Target, the CRISPR-associated endoribonuclease Cas2 from Eubacteriales: MRVIVFFDLPVLTESNRREYRTFRKFLIKSGFMMVQESVYCKLAQNSSVADIVVDNIKKNKPPEGLVQVLRVTEKQYNKMDFIVGEIIYVQ

Starting nanobody, numbered sequentially along the chain: QVQLVESGGGLVQAGGSLRLSCAASGFTISDYDTWWYRQAPGKEREWVAAISSDGGETWYADSVKGRFTISRDNAKNTVYLQMNSLKPEDTAVYYCNVDVEYSPGKFRQYWGQGTQVTVSA

Predicted structure:
Amino acid sequence: MRVIVFFDLPVLTESNRREYRTFRKFLIKSGFMMVQESVYCKLAQNSSVADIVVDNIKKNKPPEGLVQVLRVTEKQYNKMDFIVGEIIYVQ
Amino acid sequence: QVQLVESGGGLVQAGGSLRLSCAASGFTISDYDTWWYRQAPGKEREWVAAISSDGGETWYADSVKGRFTISRDNAKNTVYLQMNSLKPEDTAVYYCNVDVEYSPGKFRQYWGQGTQVTVSA
Repeated sequence: MRVIVFFDLPVLTESNRREYRTFRKFLIKSGFMMVQESVYCKLAQNSSVADIVVDNIKKNKPPEGLVQVLRVTEKQYNKMDFIVGEIIYVQ
Repeated sequence: QVQLVESGGGLVQAGGSLRLSCAASGFTISDYDTWWYRQAPGKEREWVAAISSDGGETWYADSVKGRFTISRDNAKNTVYLQMNSLKPEDTAVYYCNVDVEYSPGKFRQYWGQGTQVTVSA
């Protein structure tokens, strides 16, 4: 099971940018990988683990903006089409 | 051209030590947060250690805390991962990653090719 986080947070003020970096770093330290800009994904072994992951996000929510969480099965995730581009590791 | 090159991997017995290096070229590594990740066969890539751009803060995953130490040598443009008390479960390809905020709220992650660490029982 995959937990996918989508967010759109304000960045106009220094406080906005600080809260953006705080939330993003929380996701990375929680084991999320960046799959594209403002889209982060974590593997959860089962639905119970996914519930814990989502609860932890709720406890660390940023003060404003939009944060969405979607759960998908591994089968659904592995069916993702890459219409243009692919995940590239810059060396 | 931005490039990260990991080195220092190898085969080591359990309880042994290795020191990994991440040498940067084309940019100044101390301008950015640097992360070490690892990926074992059949597993997802996971972070293990990080050092902040100013060097004042370091972070460790619970699985390596107390055993691994991240450091940076700015004169050599290089970040290190000292791995002590190695266990078979530490066996993985180790990647360094530089996390660049190129515009407010816009991030790009640069990855090296990785270095293999194998810990035998």

All structures and outcomes here are computational predictions, judged at the binding interface, and none is measured.

## Design 1: position 108

Swapping the binder's arginine 108 to isoleucine seems to enhance predicted affinity. This CDR3 position makes no steady contact with the target before or after. Elsewhere, binder Trp35 loses its packing against target Lys25, and binder Trp111 against target Tyr89. The contacts do not explain the gain. Ile108 is carried forward in the new best design so far.

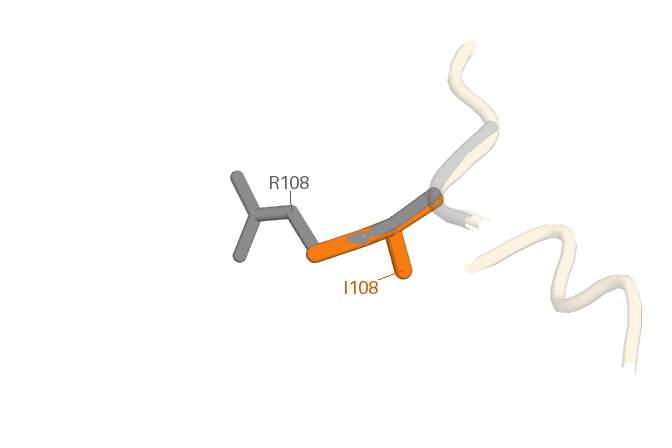
Arginine 108 to isoleucine, with the old side chain gray and the new one orange; target residues, blue in close-ups, are too distant to appear here. The close-ups each come from a single predicted structure, whose polar contacts are dashed; the discussion ignores those that don't recur across predictions.

## Design 2: position 33

The binder carrying aspartate 33 to glycine is predicted to fall far short of the best design so far. Asp33, in CDR1, forms a salt bridge with target Lys25, and with glycine the binder cannot be placed reliably on the target. The lost charge pair is a likely cause, though glycine may also loosen the loop. Asp33 stays.

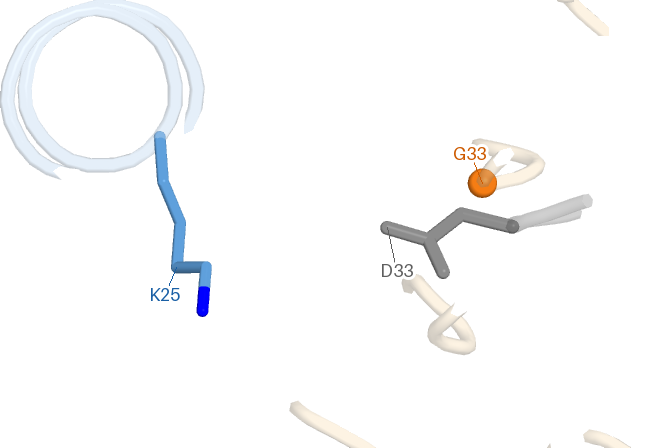
Aspartate 33 to glycine, beside target Lys25.

## Design 3: position 107

The swap is phenylalanine 107 to lysine, and the computed verdict is strongly destabilizing for binding. In CDR3, Phe107 rests against target Tyr20, Arg24 and Met34 and makes a backbone hydrogen bond to target Glu37. The variant yields no trustworthy complex. Lysine removes the ring and brings a positive charge near an arginine, both plausible penalties. The swap is dropped.

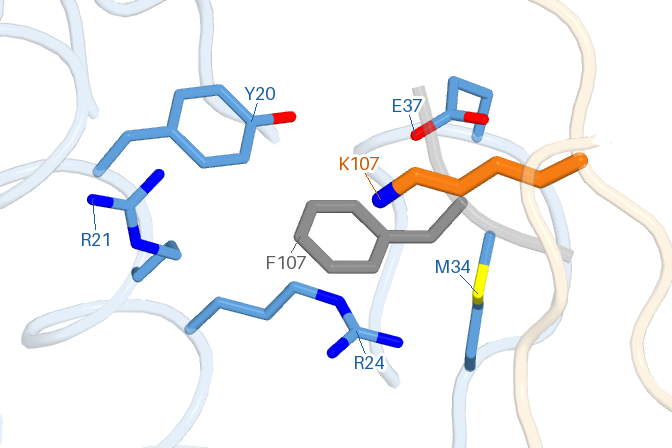
Phenylalanine 107 to lysine, overlaid on the earlier pose among target Tyr20, Arg21, Arg24, Met34 and Glu37.

## Design 4: positions 99, 103 and 104

With aspartate 99 to glutamate, serine 103 to aspartate and proline 104 to arginine, the binder is expected to bind far less avidly than the best design so far. Of these CDR3 residues, Asp99 pairs with target Arg24, Pro104 lies against target Val11 and Arg17, and Ser103 has no steady partner. No dependable pose emerges afterward. The new arginine may be repelled by target Arg17, but the swaps cannot be separated, and none is kept.

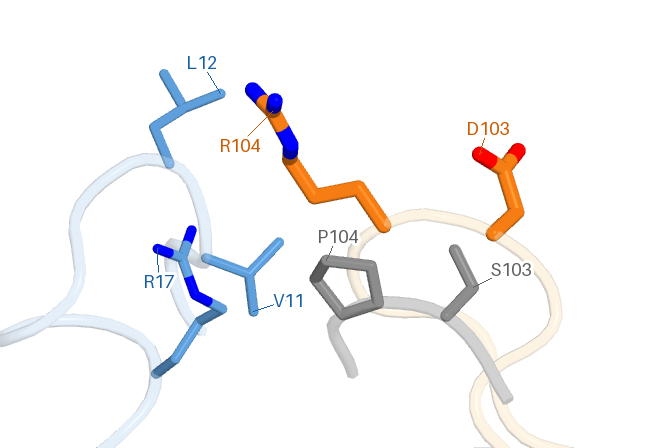
Proline 104 to arginine and serine 103 to aspartate, with target Val11, Leu12 and Arg17.

## Design 5: positions 33, 102 and 104

Together, aspartate 33 to glutamate, tyrosine 102 to serine and proline 104 to isoleucine seem to diminish predicted affinity sharply. They alter the binder's salt-bridge partner for target Lys25, a tyrosine that only grazes target Glu37, and the proline against target Val11 and Arg17. The binder's placement becomes uncertain. Glutamate preserves the charge, so altered reach or a reshaped CDR3 could be responsible. All three are discarded.

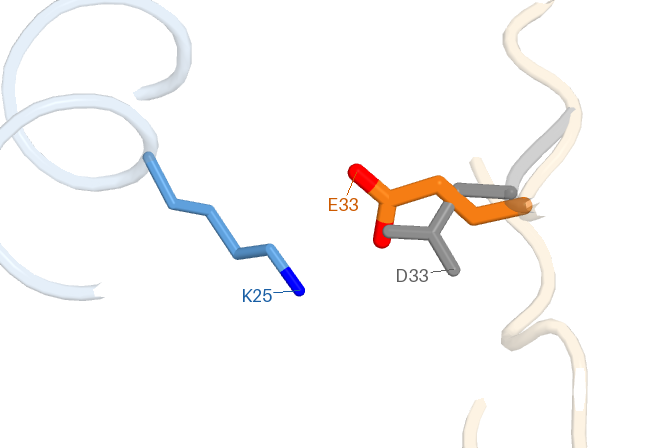
Aspartate 33 to glutamate, overlaid on the earlier pose next to target Lys25.

## Design 6: positions 52, 103 and 107

Carrying serine 52 to proline, serine 103 to glutamate and phenylalanine 107 to tryptophan, the binder outperforms the best design so far in modelled binding. Trp107 keeps the packing on target Tyr20, Arg24 and Met34 and the backbone hydrogen bond to Glu37, and its larger ring also reaches target Arg21. Binder positions 52, in CDR2, and 103 have no steady target contact in either form, though they could influence loop shape or overall charge. No single swap can take the credit, and all three are carried forward.

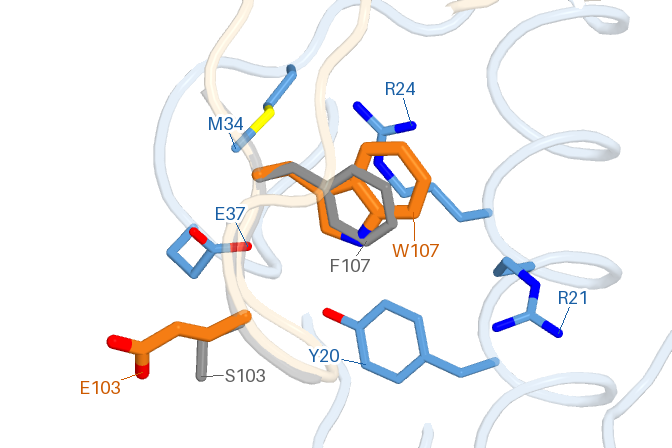
Phenylalanine 107 to tryptophan and serine 103 to glutamate, with target Tyr20, Arg21, Arg24, Met34 and Glu37.

## Design 7: positions 59, 107 and 109

The swaps are tryptophan 59 to glycine, tryptophan 107 to glutamate and glutamine 109 to tryptophan, and the prediction is a large destabilization of binding. Glu107 still lies against target Tyr20 and Arg24, adding a hydrogen bond to the first and a salt bridge to the second, but gives up Arg21, Met34 and Glu37. Binder Trp109 extends from target Met34 to Ile28 and Met33, and binder Tyr110 picks up target Val90.

Meanwhile, binder position 59 loses its packing on target Lys29, and framework Trp47 loses its hydrogen bonds to the target backbone at Ile28 and Lys29. The new contacts apparently cannot replace those the original tryptophans supply. The set is dropped.

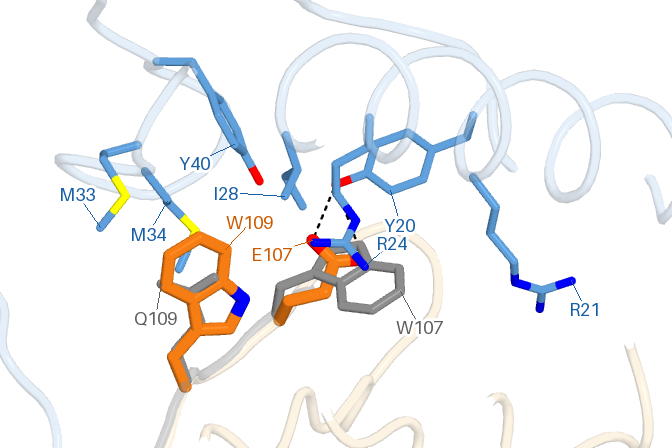
Tryptophan 107 to glutamate and glutamine 109 to tryptophan, with target residues including Tyr20, Arg24, Ile28, Met33 and Met34.

## Design 8: positions 99, 107 and 109

The binder with aspartate 99 to glutamate, tryptophan 107 to tyrosine and glutamine 109 to leucine is expected to bind much less avidly than the best design so far. Glu99 retains the salt bridge to target Arg24, and Leu109 still touches target Met34. Tyr107 holds on to target Tyr20, Arg24 and Glu37 but no longer covers Arg21 or Met34. Thinner packing may contribute, although such modest changes do not fully explain so large a drop. None is kept.

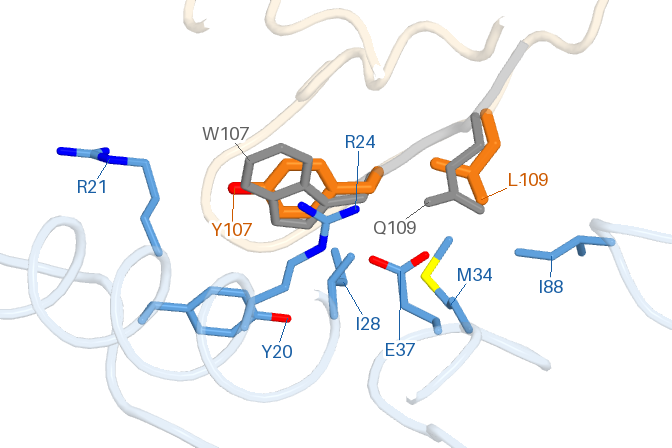
Tryptophan 107 to tyrosine and glutamine 109 to leucine, with target residues including Tyr20, Arg21, Arg24 and Met34.

## Design 9: position 101

Swapping glutamate 101 to aspartate seems to diminish computed affinity greatly. Glu101, in CDR3, forms a salt bridge with target Arg21, and the variant has no credible bound arrangement. Aspartate has the same charge but is one methylene shorter, which suggests that this bridge depends on reach. Glu101 stays.

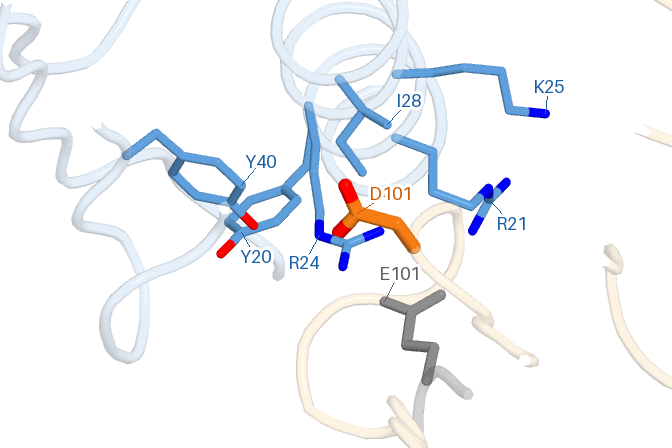
Glutamate 101 to aspartate, overlaid on the earlier pose near target Tyr20, Arg21, Arg24 and Lys25.

## Design 10: position 105

The binder carrying glycine 105 to valine roughly matches the best design so far in predicted binding. Gly105, in CDR3, makes a backbone hydrogen bond to target Tyr20, whereas valine nestles against target Val11, Arg17, Tyr20 and Arg21. Binder Pro104 loses its hold on target Val11 and Arg17, binder Trp35 trades target Lys29 for Lys25, and binder Glu101 gains packing on target Arg21. Gains and losses appear to cancel, and Gly105 is retained.

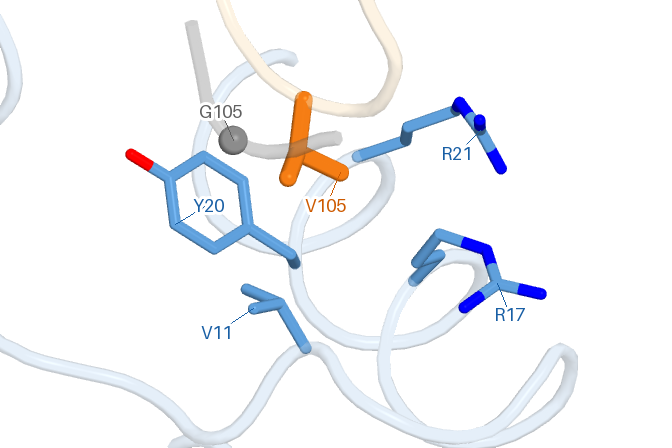
Glycine 105 to valine, with target Val11, Arg17, Tyr20 and Arg21.

## Design 11: positions 33, 59 and 105

This design combines aspartate 33 to tryptophan, tryptophan 59 to aspartate and glycine 105 to glutamine, and is computed to be severely destabilizing for binding. The original residues engage target Lys25, Lys29 and Tyr20, respectively, while the variant cannot be positioned with confidence. Losing the Asp33 salt bridge would fit design 2, but either other swap may add to the damage. All three are discarded.

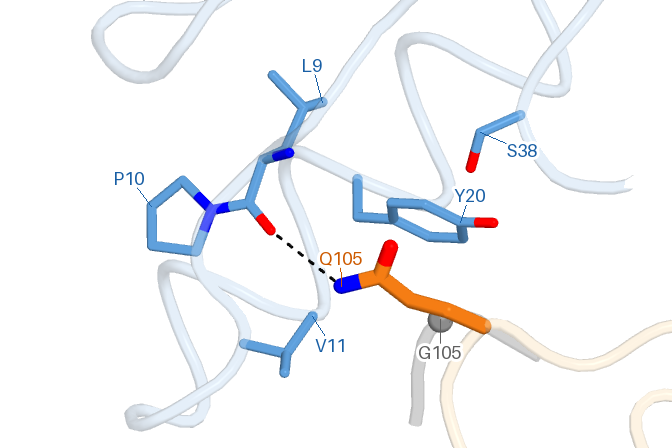
Glycine 105 to glutamine, with target Leu9, Pro10, Val11, Tyr20 and Ser38.

## Design 12: positions 99, 107 and 108

With aspartate 99 to asparagine, tryptophan 107 to tyrosine and isoleucine 108 to arginine, the binder is predicted to hold the target far less avidly than the best design so far. No reliable complex results. Asparagine removes the charge that pairs with target Arg24, tyrosine offers a smaller ring to the patch around target Tyr20, and Arg108 undoes design 1. Each is a plausible cost, and none is carried forward.

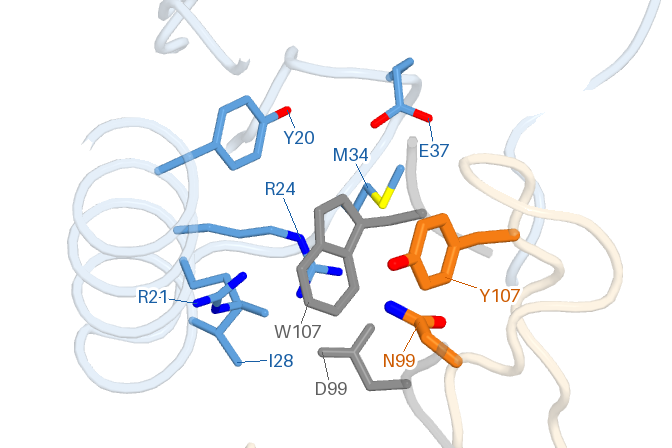
Tryptophan 107 to tyrosine and aspartate 99 to asparagine, overlaid on the earlier pose near target Tyr20, Arg21, Arg24 and Met34.

## Design 13: positions 59, 99 and 104

Swapping tryptophan 59 to phenylalanine, aspartate 99 to alanine and proline 104 to phenylalanine seems to cut modelled affinity steeply. The pose is too uncertain to give new contacts. The swaps shrink the ring against target Lys29, delete the acid facing target Arg24 and add bulk beside target Val11 and Arg17. Their separate shares are unknown, and the set is dropped.

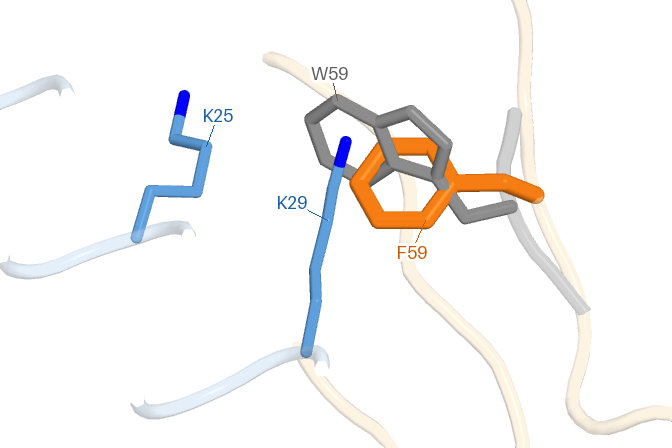
Tryptophan 59 to phenylalanine, overlaid on the earlier pose beside target Lys25 and Lys29.

## Design 14: position 107

Carrying tryptophan 107 to phenylalanine, the binder is about level with the best design so far in computed binding. Phenylalanine gives up target Arg21 but keeps Tyr20, Arg24, Met34 and the backbone hydrogen bond to Glu37. Tryptophan's extra contact therefore seems to matter little, and the gain in design 6 may owe something to binder Pro52 or Glu103. Trp107 stays.

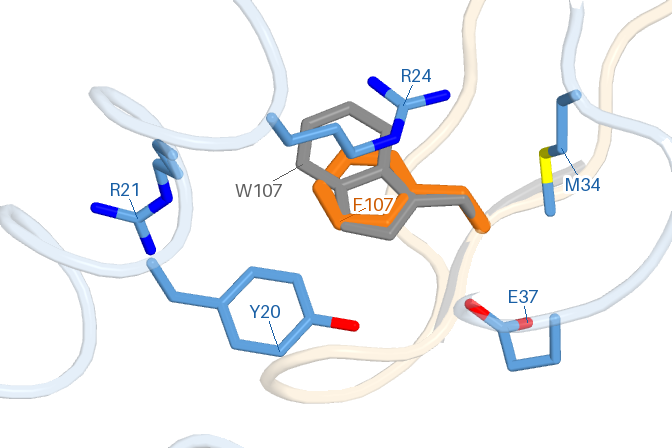
Tryptophan 107 to phenylalanine, with target Tyr20, Arg21, Arg24, Met34 and Glu37.

## Design 15: positions 101, 105 and 107

The swaps are glutamate 101 to tyrosine, glycine 105 to alanine and tryptophan 107 to aspartate, and the predicted verdict is heavily destabilizing for binding. The binder finds no convincing position on the target. Since position 105 tolerates valine, alanine is the least likely culprit. More probable are the lost salt bridge to target Arg21 and the missing ring against target Tyr20, Arg24 and Met34. None is kept.

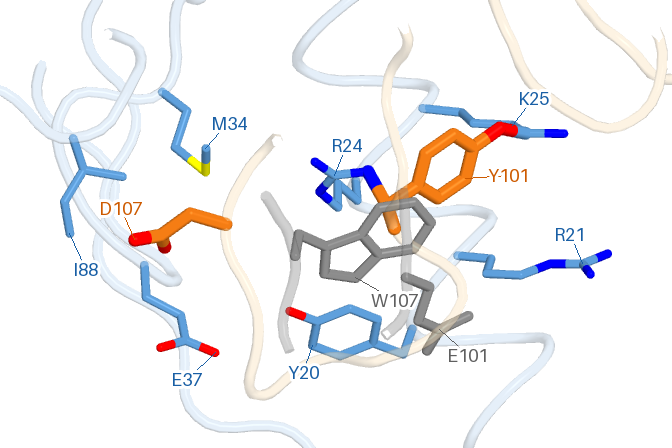
Tryptophan 107 to aspartate and glutamate 101 to tyrosine, with target residues including Tyr20, Arg21, Arg24 and Met34.

## Design 16: position 104

The binder with proline 104 to glutamine is expected to bind far less avidly than the best design so far. Pro104 sits against target Val11 and Arg17, and glutamine leaves the complex poorly defined. Design 10 loses those proline contacts without harm, although its valine takes them over. Proline may therefore matter for restraining the CDR3 backbone as well as for covering this patch. Pro104 stays.

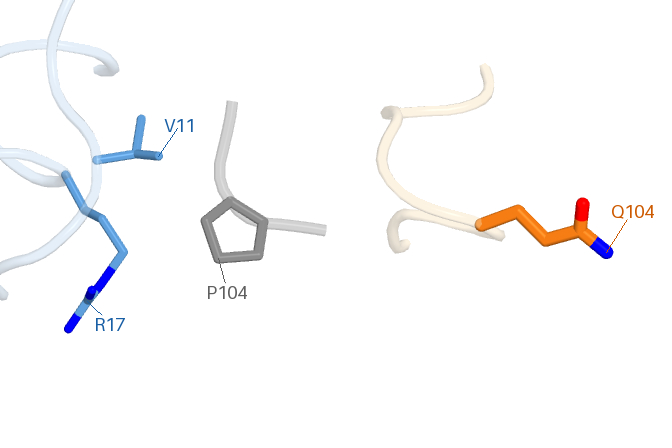
Proline 104 to glutamine, overlaid on the earlier pose beside target Val11 and Arg17.

## The overall best design

Design 6 is the best overall, carrying serine 52 to proline, serine 103 to glutamate, phenylalanine 107 to tryptophan and arginine 108 to isoleucine. It is predicted to bind far better than the starting nanobody, with moderate confidence in the modelled interface.

Final sequence: QVQLVESGGGLVQAGGSLRLSCAASGFTISDYDTWWYRQAPGKEREWVAAIPSDGGETWYADSVKGRFTISRDNAKNTVYLQMNSLKPEDTAVYYCNVDVEYEPGKWIQYWGQGTQVTVSA

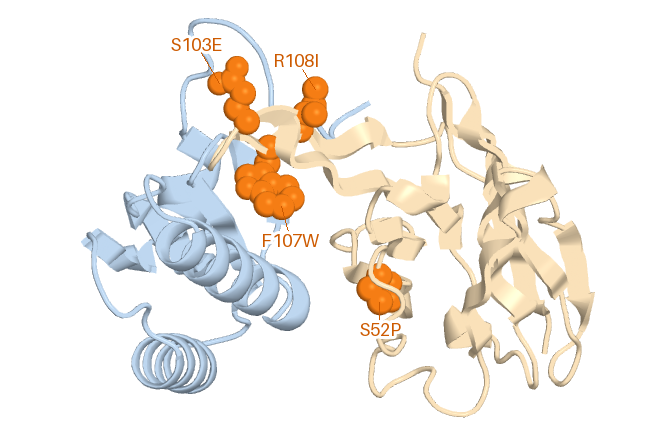
The final complex, with the target pale blue, the binder pale orange and the side chains that differ from the start as orange spheres.

## What this target wants

The predictions favor binder acids facing the target's basic helical surface: Asp33 for Lys25, Asp99 for Arg24 and Glu101 for Arg21. Single swaps support Asp33 and the full length of Glu101. Every design that replaces Asp99 fares poorly, but each also carries other swaps.

In CDR3, they favor phenylalanine or tryptophan at 107, against target Tyr20, Arg24 and Met34, along with proline at 104 and either glycine or valine at 105. Isoleucine is preferred to arginine at 108 despite making no steady contact. Pro52 and Glu103 also lack steady contacts, and their individual value is unresolved.

The best design also keeps binder Trp35, Trp47 and Trp59 around target Ile28 and Lys29, and binder Gln109 on target Met34. From the framework, Tyr37, Arg45 and Trp111 cover target Met33, and Glu44 pairs with target Arg2. None of these is tested alone.

The predictions argue against removing or shortening the paired acids, putting a charged residue at 107 or replacing Pro104. They also caution against trading established aromatic packing for new contacts elsewhere.